Student: What surface does the binder cover on this target, a reverse transcriptase zinc-binding domain-containing protein from Haplochromini, possibly just one domain of it?

The target is MAKYRLMADYLCWKCKIEAGTFLHCFWECSLIAPFWKKVVTLLKGWSGLEVPLTPELCLLGDRSHIPRIHNNIFTVVMVGLVTASRIILRHWKTTVHPELKDWIRAMYILILIQV

The starting 70-residue minibinder is SVRERLRRIKRKAESNSPRDRRSGAREAIQLVREFPGSKSDALSIMLKAVKRNSELNPYFLEFLQTMAEQ

Predicted starting complex, target first:
């Protein structure tokens, strides 16, 4: 019983199939990875910049693979990646997974404030 | 052409007329709907316009939603 409860406590809150490691819950989960793909795809299309779908960029903020340009568009890309992380964290340890409509709404507000 | 439409949108968005600015915003929404390849150029114009003109805020939300649909 205790061992079984500990295994259930290890499971991802959203998919309930894989172990709930940080990397799984924040990046690899079948309910999270599509959200990152949509966000990165949109940011590529919006900016015209190469925005790689990688944990180095999206989770760690390693910008070394993005051309350095000084404009509002680059700022939108960075705000977009941070916003995606914050939405995932908002629903951390819940069954609710992030949706693109929430990211769009957040982007609207944050662009008006920060860009 | 897309280039000509972008020039018109930019001119309207930079106008002193609120009516022209709103018309330019609506045209930007329609352009990205028709030509997804115009997204980055249209976004550049809309970012500058909405930063200076808060009456464009509802149009900017619609613009972002439209860009996400493509």
């Amino acid at each position: 019983m205790a061992k079984y409860r500990l295994m259930a406590d290890y499971l991802c809150w959203k998919c309930k199939i894989e172990a709930g490691t940080f990397l799984h819950c924040f990046w690899e989960c079948s309910l999270i990875a599509p959200f990152w793909k949509k966000v990165v795809t949109l940011l590529k299309g919006w900016s015209g910049l190469e925005v790689p779908l990688t944990p180095e960029l999206c989770l760690l903020g390693d910008r070394s693979h993005i051309p350095r340009i000084h404009n509002n568009i680059f700022t939108v890309v960075m705000v977009g990646l941070v916003t995606a992380s914050r939405i995932i964290l908002r629903h951390w340890k819940t069954t609710v997974h992030p949706e693109l409509k929430d990211w769009i709404r957040a982007m609207y507000i944050l662009i008006l404030i920060q860009v | 052409s897309v280039r000509e439409r972008l020039r018109r949108i930019k001119r309207k968005a930079e106008s002193n007329s609120p009516r022209d600015r709103r018309s330019g915003a609506r045209e930007a929404i329609q352009l990205v709907r028709e030509f997804p390849g115009s997204k980055s150029d249209a976004l550049s114009i809309m970012l500058k316009a909405v930063k200076r003109n808060s009456e464009l805020n509802p149009y900017f939300l619609e613009f972002l939603q439209t860009m996400a649909e493509q």

Tutor: Its third and fourth helices cover a mostly helical, hydrophobic patch that includes the target's W46, I73, Y108 and L112. All structures and binding effects here are computed, and none has been checked by experiment.

Student: The first step is K51->N with F60->L. Binder K51 hydrogen-bonds to the backbone of target V115, and F60 rests against target Y108 and I111.

Tutor: Predicted affinity is much lower, with no reliable placement of the binder. Asparagine may lack lysine's reach, and leucine offers less surface than an aromatic ring.

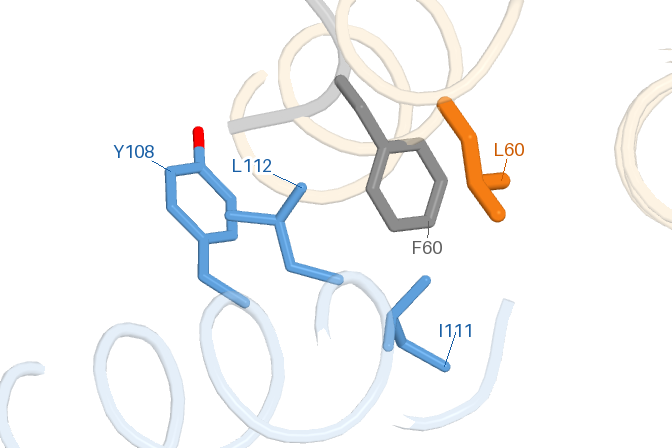
F60->L beside target Y108, I111 and L112, with the old side chain gray, the new one orange and target residues blue. These views use one predicted model apiece and draw its polar contacts as dashes; only those that persist from model to model count as bonds in the text.

Student: What about P18->V, K39->H and S40->P? P18 has no steady contact, K39 grazes target G45 and W46, and S40 brushes G45 through G48 and I73.

Tutor: This comes out far ahead in the prediction and becomes the parent sequence. V18 and H39 contact no more than their predecessors, while P40 settles against target W46 and S47. Its rigid, nonpolar ring may suit the tryptophan and steady the start of the third helix, though the mutations aren't separated.

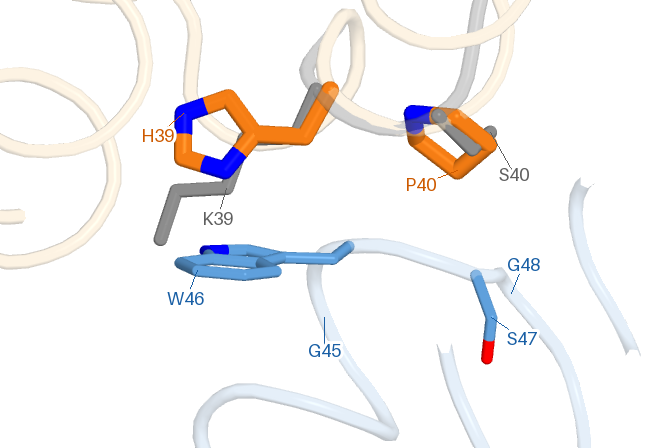
S40->P and K39->H near target G45, W46, S47 and G48.

Student: Next come K51->M, N57->E and A68->E. K51 leans on target V115, N57 touches L112 and Y108 and hydrogen-bonds to the latter through backbone, and A68 meets L42 and I104.

Tutor: The modelled interaction gets much weaker, and the docking is uncertain. Putting charged glutamates against hydrophobic residues is a plausible cost.

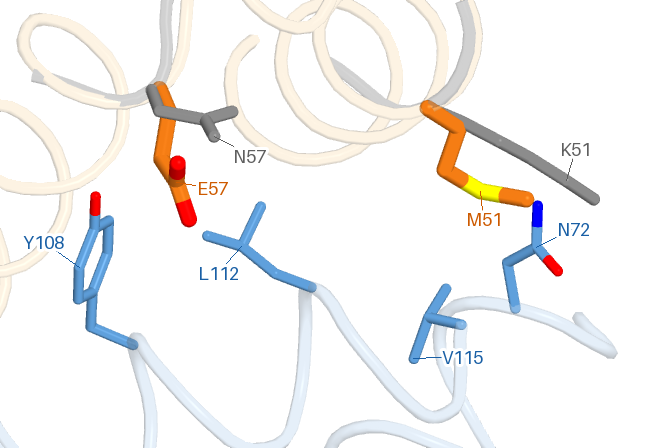
N57->E and K51->M overlaid on the parent's pose, near target N72, Y108, L112 and V115.

Student: And L61->S with Q65->L? L61 lies against target Y108, while Q65 only skims I104.

Tutor: That is expected to be a far weaker binder, without a dependable pose. Small, polar serine probably leaves the tyrosine less covered, and leucine at 65 doesn't make up for it.

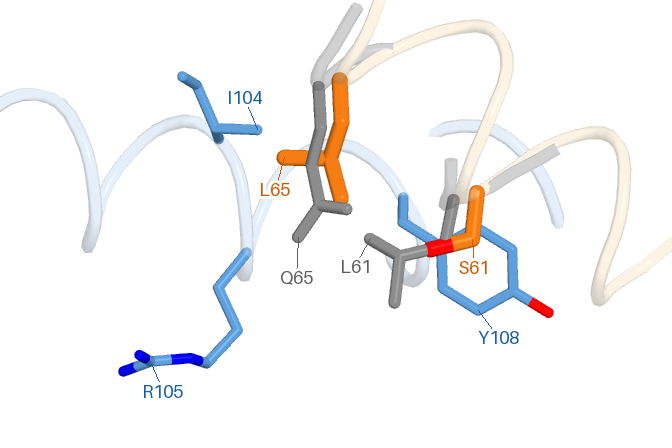
L61->S and Q65->L near target I104, R105 and Y108.

Student: Take L43->I, L64->K and A68->L. Binder L43 contacts target W46 and I73, L64 bridges W46 and Y108, and A68 sits by L42 and I104.

Tutor: It comes out behind in the prediction, and the binder docks differently. I43 now meets target E56, L60 and D62. K64 touches target F22 and L60 and hydrogen-bonds to S85 and the backbone of L59, while L68 makes only glancing contacts. A charge may be unwelcome between the original site's aromatic rings.

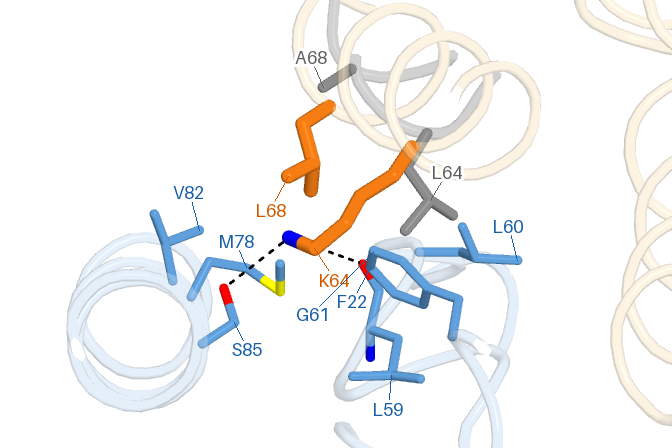
L64->K and A68->L, with the old binder overlaid on the new pose, near target F22, L59, L60, G61, M78, V82 and S85.

Student: How do P40->W and A68->Y fare? P40 rests on target W46 and S47, and A68 on L42 and I104.

Tutor: They are predicted to diminish binding sharply, leaving no clear bound arrangement. Large rings may not fit where compact residues sat.

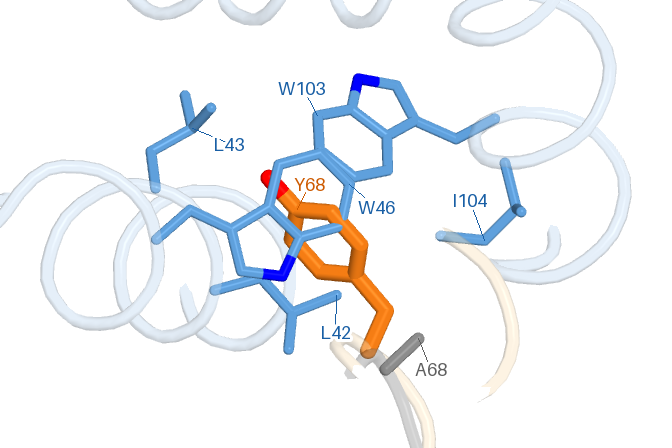
A68->Y overlaid on the parent's pose, near target L42, L43, W46, W103 and I104.

Student: Then L61->P and L64->F? Both leucines touch target Y108, and L64 also touches W46.

Tutor: Predicted affinity drops steeply, and the binder's position is unresolved. Proline within the fourth helix probably disrupts its backbone hydrogen bonding, and phenylalanine may crowd the target's rings.

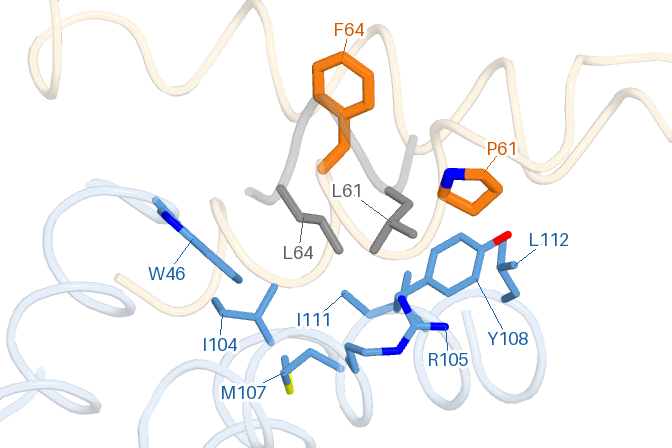
L64->F and L61->P overlaid on the parent's pose, near target W46, I104, R105, M107, Y108, I111 and L112.

Student: Consider H39->M, P40->Q and L47->H. H39 grazes target G45 and W46, P40 meets W46 and S47, and L47 lies against N72 and V76.

Tutor: The variant falls far behind in the prediction, with no trustworthy docking. Two nonpolar contact residues turn polar, which may weaken the third helix's hold.

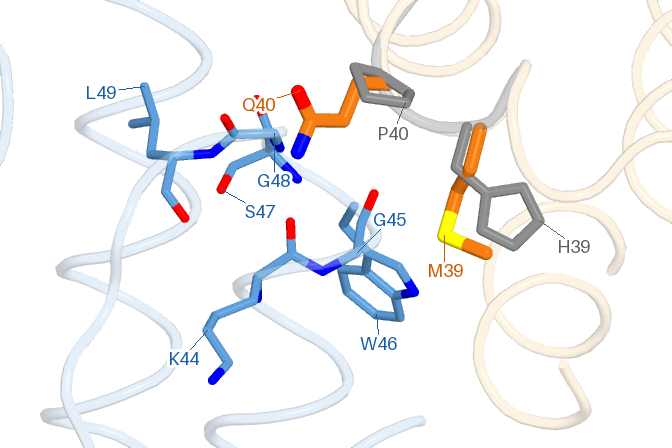
P40->Q and H39->M overlaid on the parent's pose, near target K44, G45, W46, S47, G48 and L49.

Student: What of L47->Y, L61->I and A68->I? The old residues touch target N72 and V76, Y108, and L42 and I104, respectively.

Tutor: A much weaker binder is expected, and its placement is doubtful. All three remain largely hydrophobic, so shape may be the issue: 47 and 68 grow, and isoleucine branches close to the backbone.

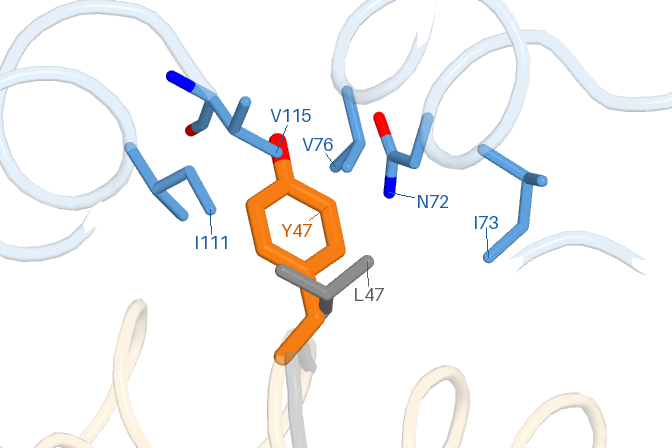
L47->Y overlaid on the parent's pose, near target N72, I73, V76, I111 and V115.

Student: Now P40->I and F60->A, where P40 contacts target W46 and S47, and F60 covers Y108 and I111.

Tutor: The modelled interaction weakens greatly, and no pose is convincing. Alanine would leave a gap where the ring lay, and isoleucine lacks proline's backbone constraint, so either could contribute.

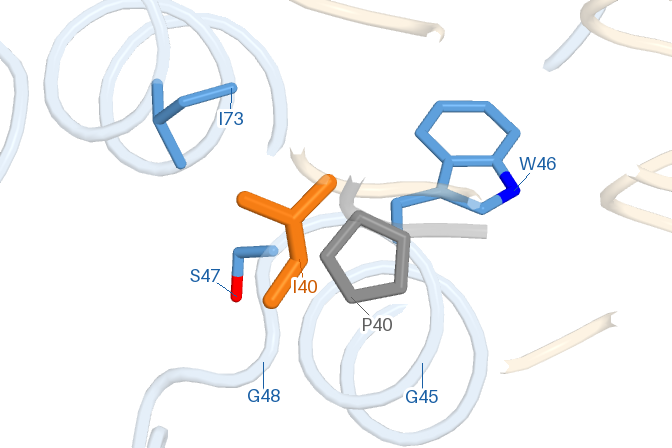
P40->I near target G45, W46, S47, G48 and I73.

Student: What happens with V50->L, L64->E and A68->L? V50 touches target L112, L64 spans W46 and Y108, and A68 adjoins L42 and I104.

Tutor: Predicted affinity is far lower, with the binder's location uncertain. Burying glutamate between aromatic rings is a likely penalty, so this says little about leucine at 50.

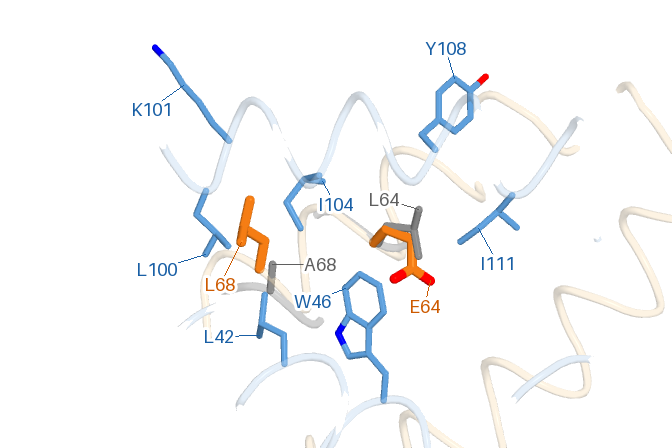
L64->E and A68->L overlaid on the parent's pose, near target L42, W46, L100, K101, I104, Y108 and I111.

Student: And V50->I with N57->H? Both old residues touch target L112, and N57 also rests on Y108 and has that backbone hydrogen bond to it.

Tutor: The pair is predicted to boost binding and becomes the parent sequence. Both still meet L112, and H57 keeps the hydrogen bond while no longer nestling against Y108. Slightly larger side chains may cover L112 better, but the contacts don't clearly explain the gain.

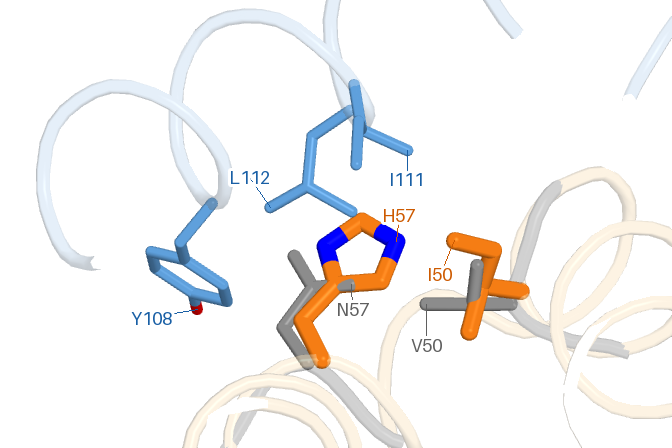
N57->H and V50->I near target Y108, I111 and L112.

Student: Next are L47->K and L61->F. L47 contacts target N72 and V76, and L61 contacts Y108.

Tutor: This lands well behind its parent in the prediction, lacking a reliable pose. Lysine brings charge beside a valine, and phenylalanine may fit the tyrosine less snugly than leucine.

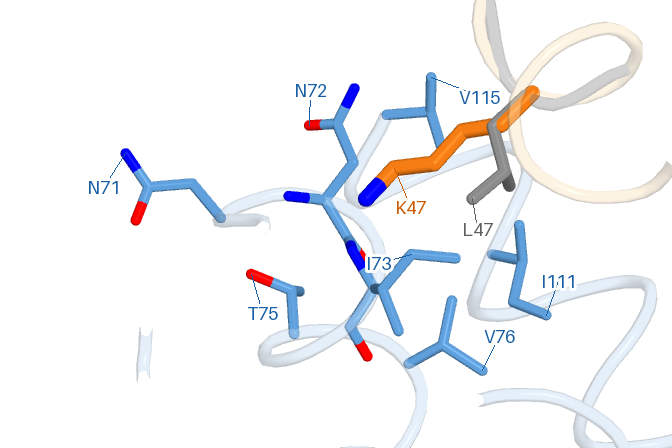
L47->K overlaid on the parent's pose, near target N71, N72, I73, T75, V76, I111 and V115.

Student: How about K51->L and M67->H? K51 now only brushes target V115, while M67 lies against W46.

Tutor: Binding is predicted to diminish greatly, and the docking is unclear. Histidine may mold to the tryptophan less well than flexible, nonpolar methionine. K51's faint contact doesn't explain any part it plays.

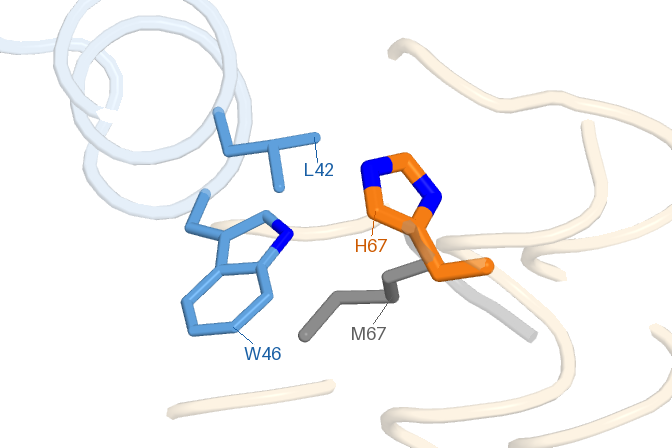
M67->H overlaid on the parent's pose, near target L42 and W46.

Student: Suppose we take L43->Y, F60->Y and L64->I. Binder L43 meets target W46 and I73, F60 meets Y108 and I111, and L64 meets W46 and Y108.

Tutor: Expect a far weaker binder, with no settled placement in the model. The tyrosines may push hydroxyls into hydrophobic contacts, while isoleucine reshapes a central one.

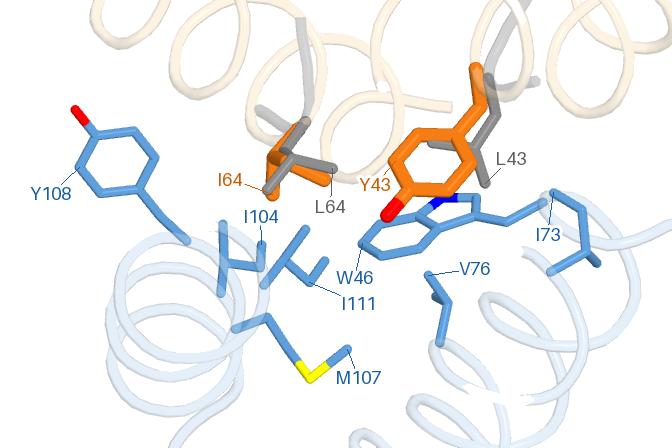
L43->Y and L64->I overlaid on the parent's pose, near target W46, I73, V76, I104, M107, Y108 and I111.

Student: And K51->E with L61->V? K51 grazes target V115, and L61 rests on Y108.

Tutor: The modelled interaction is much weaker, again without a dependable pose. Valine may fall short of the tyrosine and suits helices less well, while glutamate could be repelled by the target's terminal carboxylate at V115.

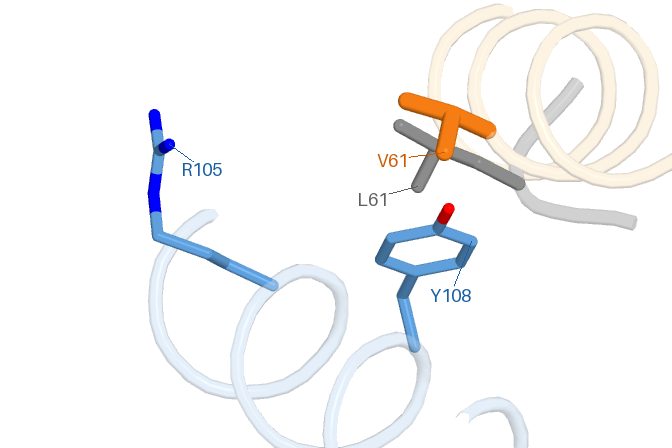
L61->V near target R105 and Y108.

Student: Which design is best overall?

Tutor: The one combining P18->V, K39->H, S40->P, V50->I and N57->H. It is far ahead of the start in the prediction, with a confidently modelled interface.

Its sequence is SVRERLRRIKRKAESNSVRDRRSGAREAIQLVREFPGSHPDALSIMLKAIKRNSELHPYFLEFLQTMAEQ

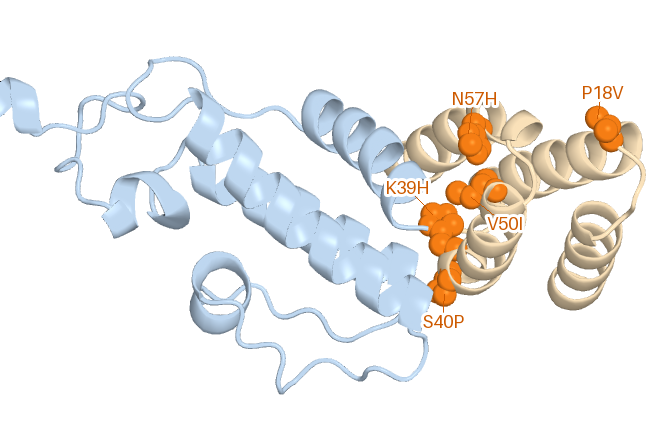
The final complex, with the target pale blue, the binder pale orange and side chains that differ from the start as orange spheres.

Student: So what does this target want from a binder?

Tutor: The predictions favor closely fitted, nonpolar side chains around the target's W46 and Y108. On the binder's third helix, that means compact P40 against target W46 through G48, L43 against W46 and I73, L47 against N72 and V76, and I50 against L112. On the fourth, H57 supplies a backbone hydrogen bond to Y108, aromatic F60 covers Y108 and I111, L61 adjoins Y108, L64 bridges W46 and Y108, flexible M67 lies on W46, and small A68 fits by L42 and I104.

They disfavor charge at 47, 64 or 68, bulk at 68, proline within the fourth helix, and even conservative replacements for the interface leucines or F60. Every variant lacking K51 also falls behind, despite its slight contact. Since the mutations always come in groups, these preferences at single positions remain inferences.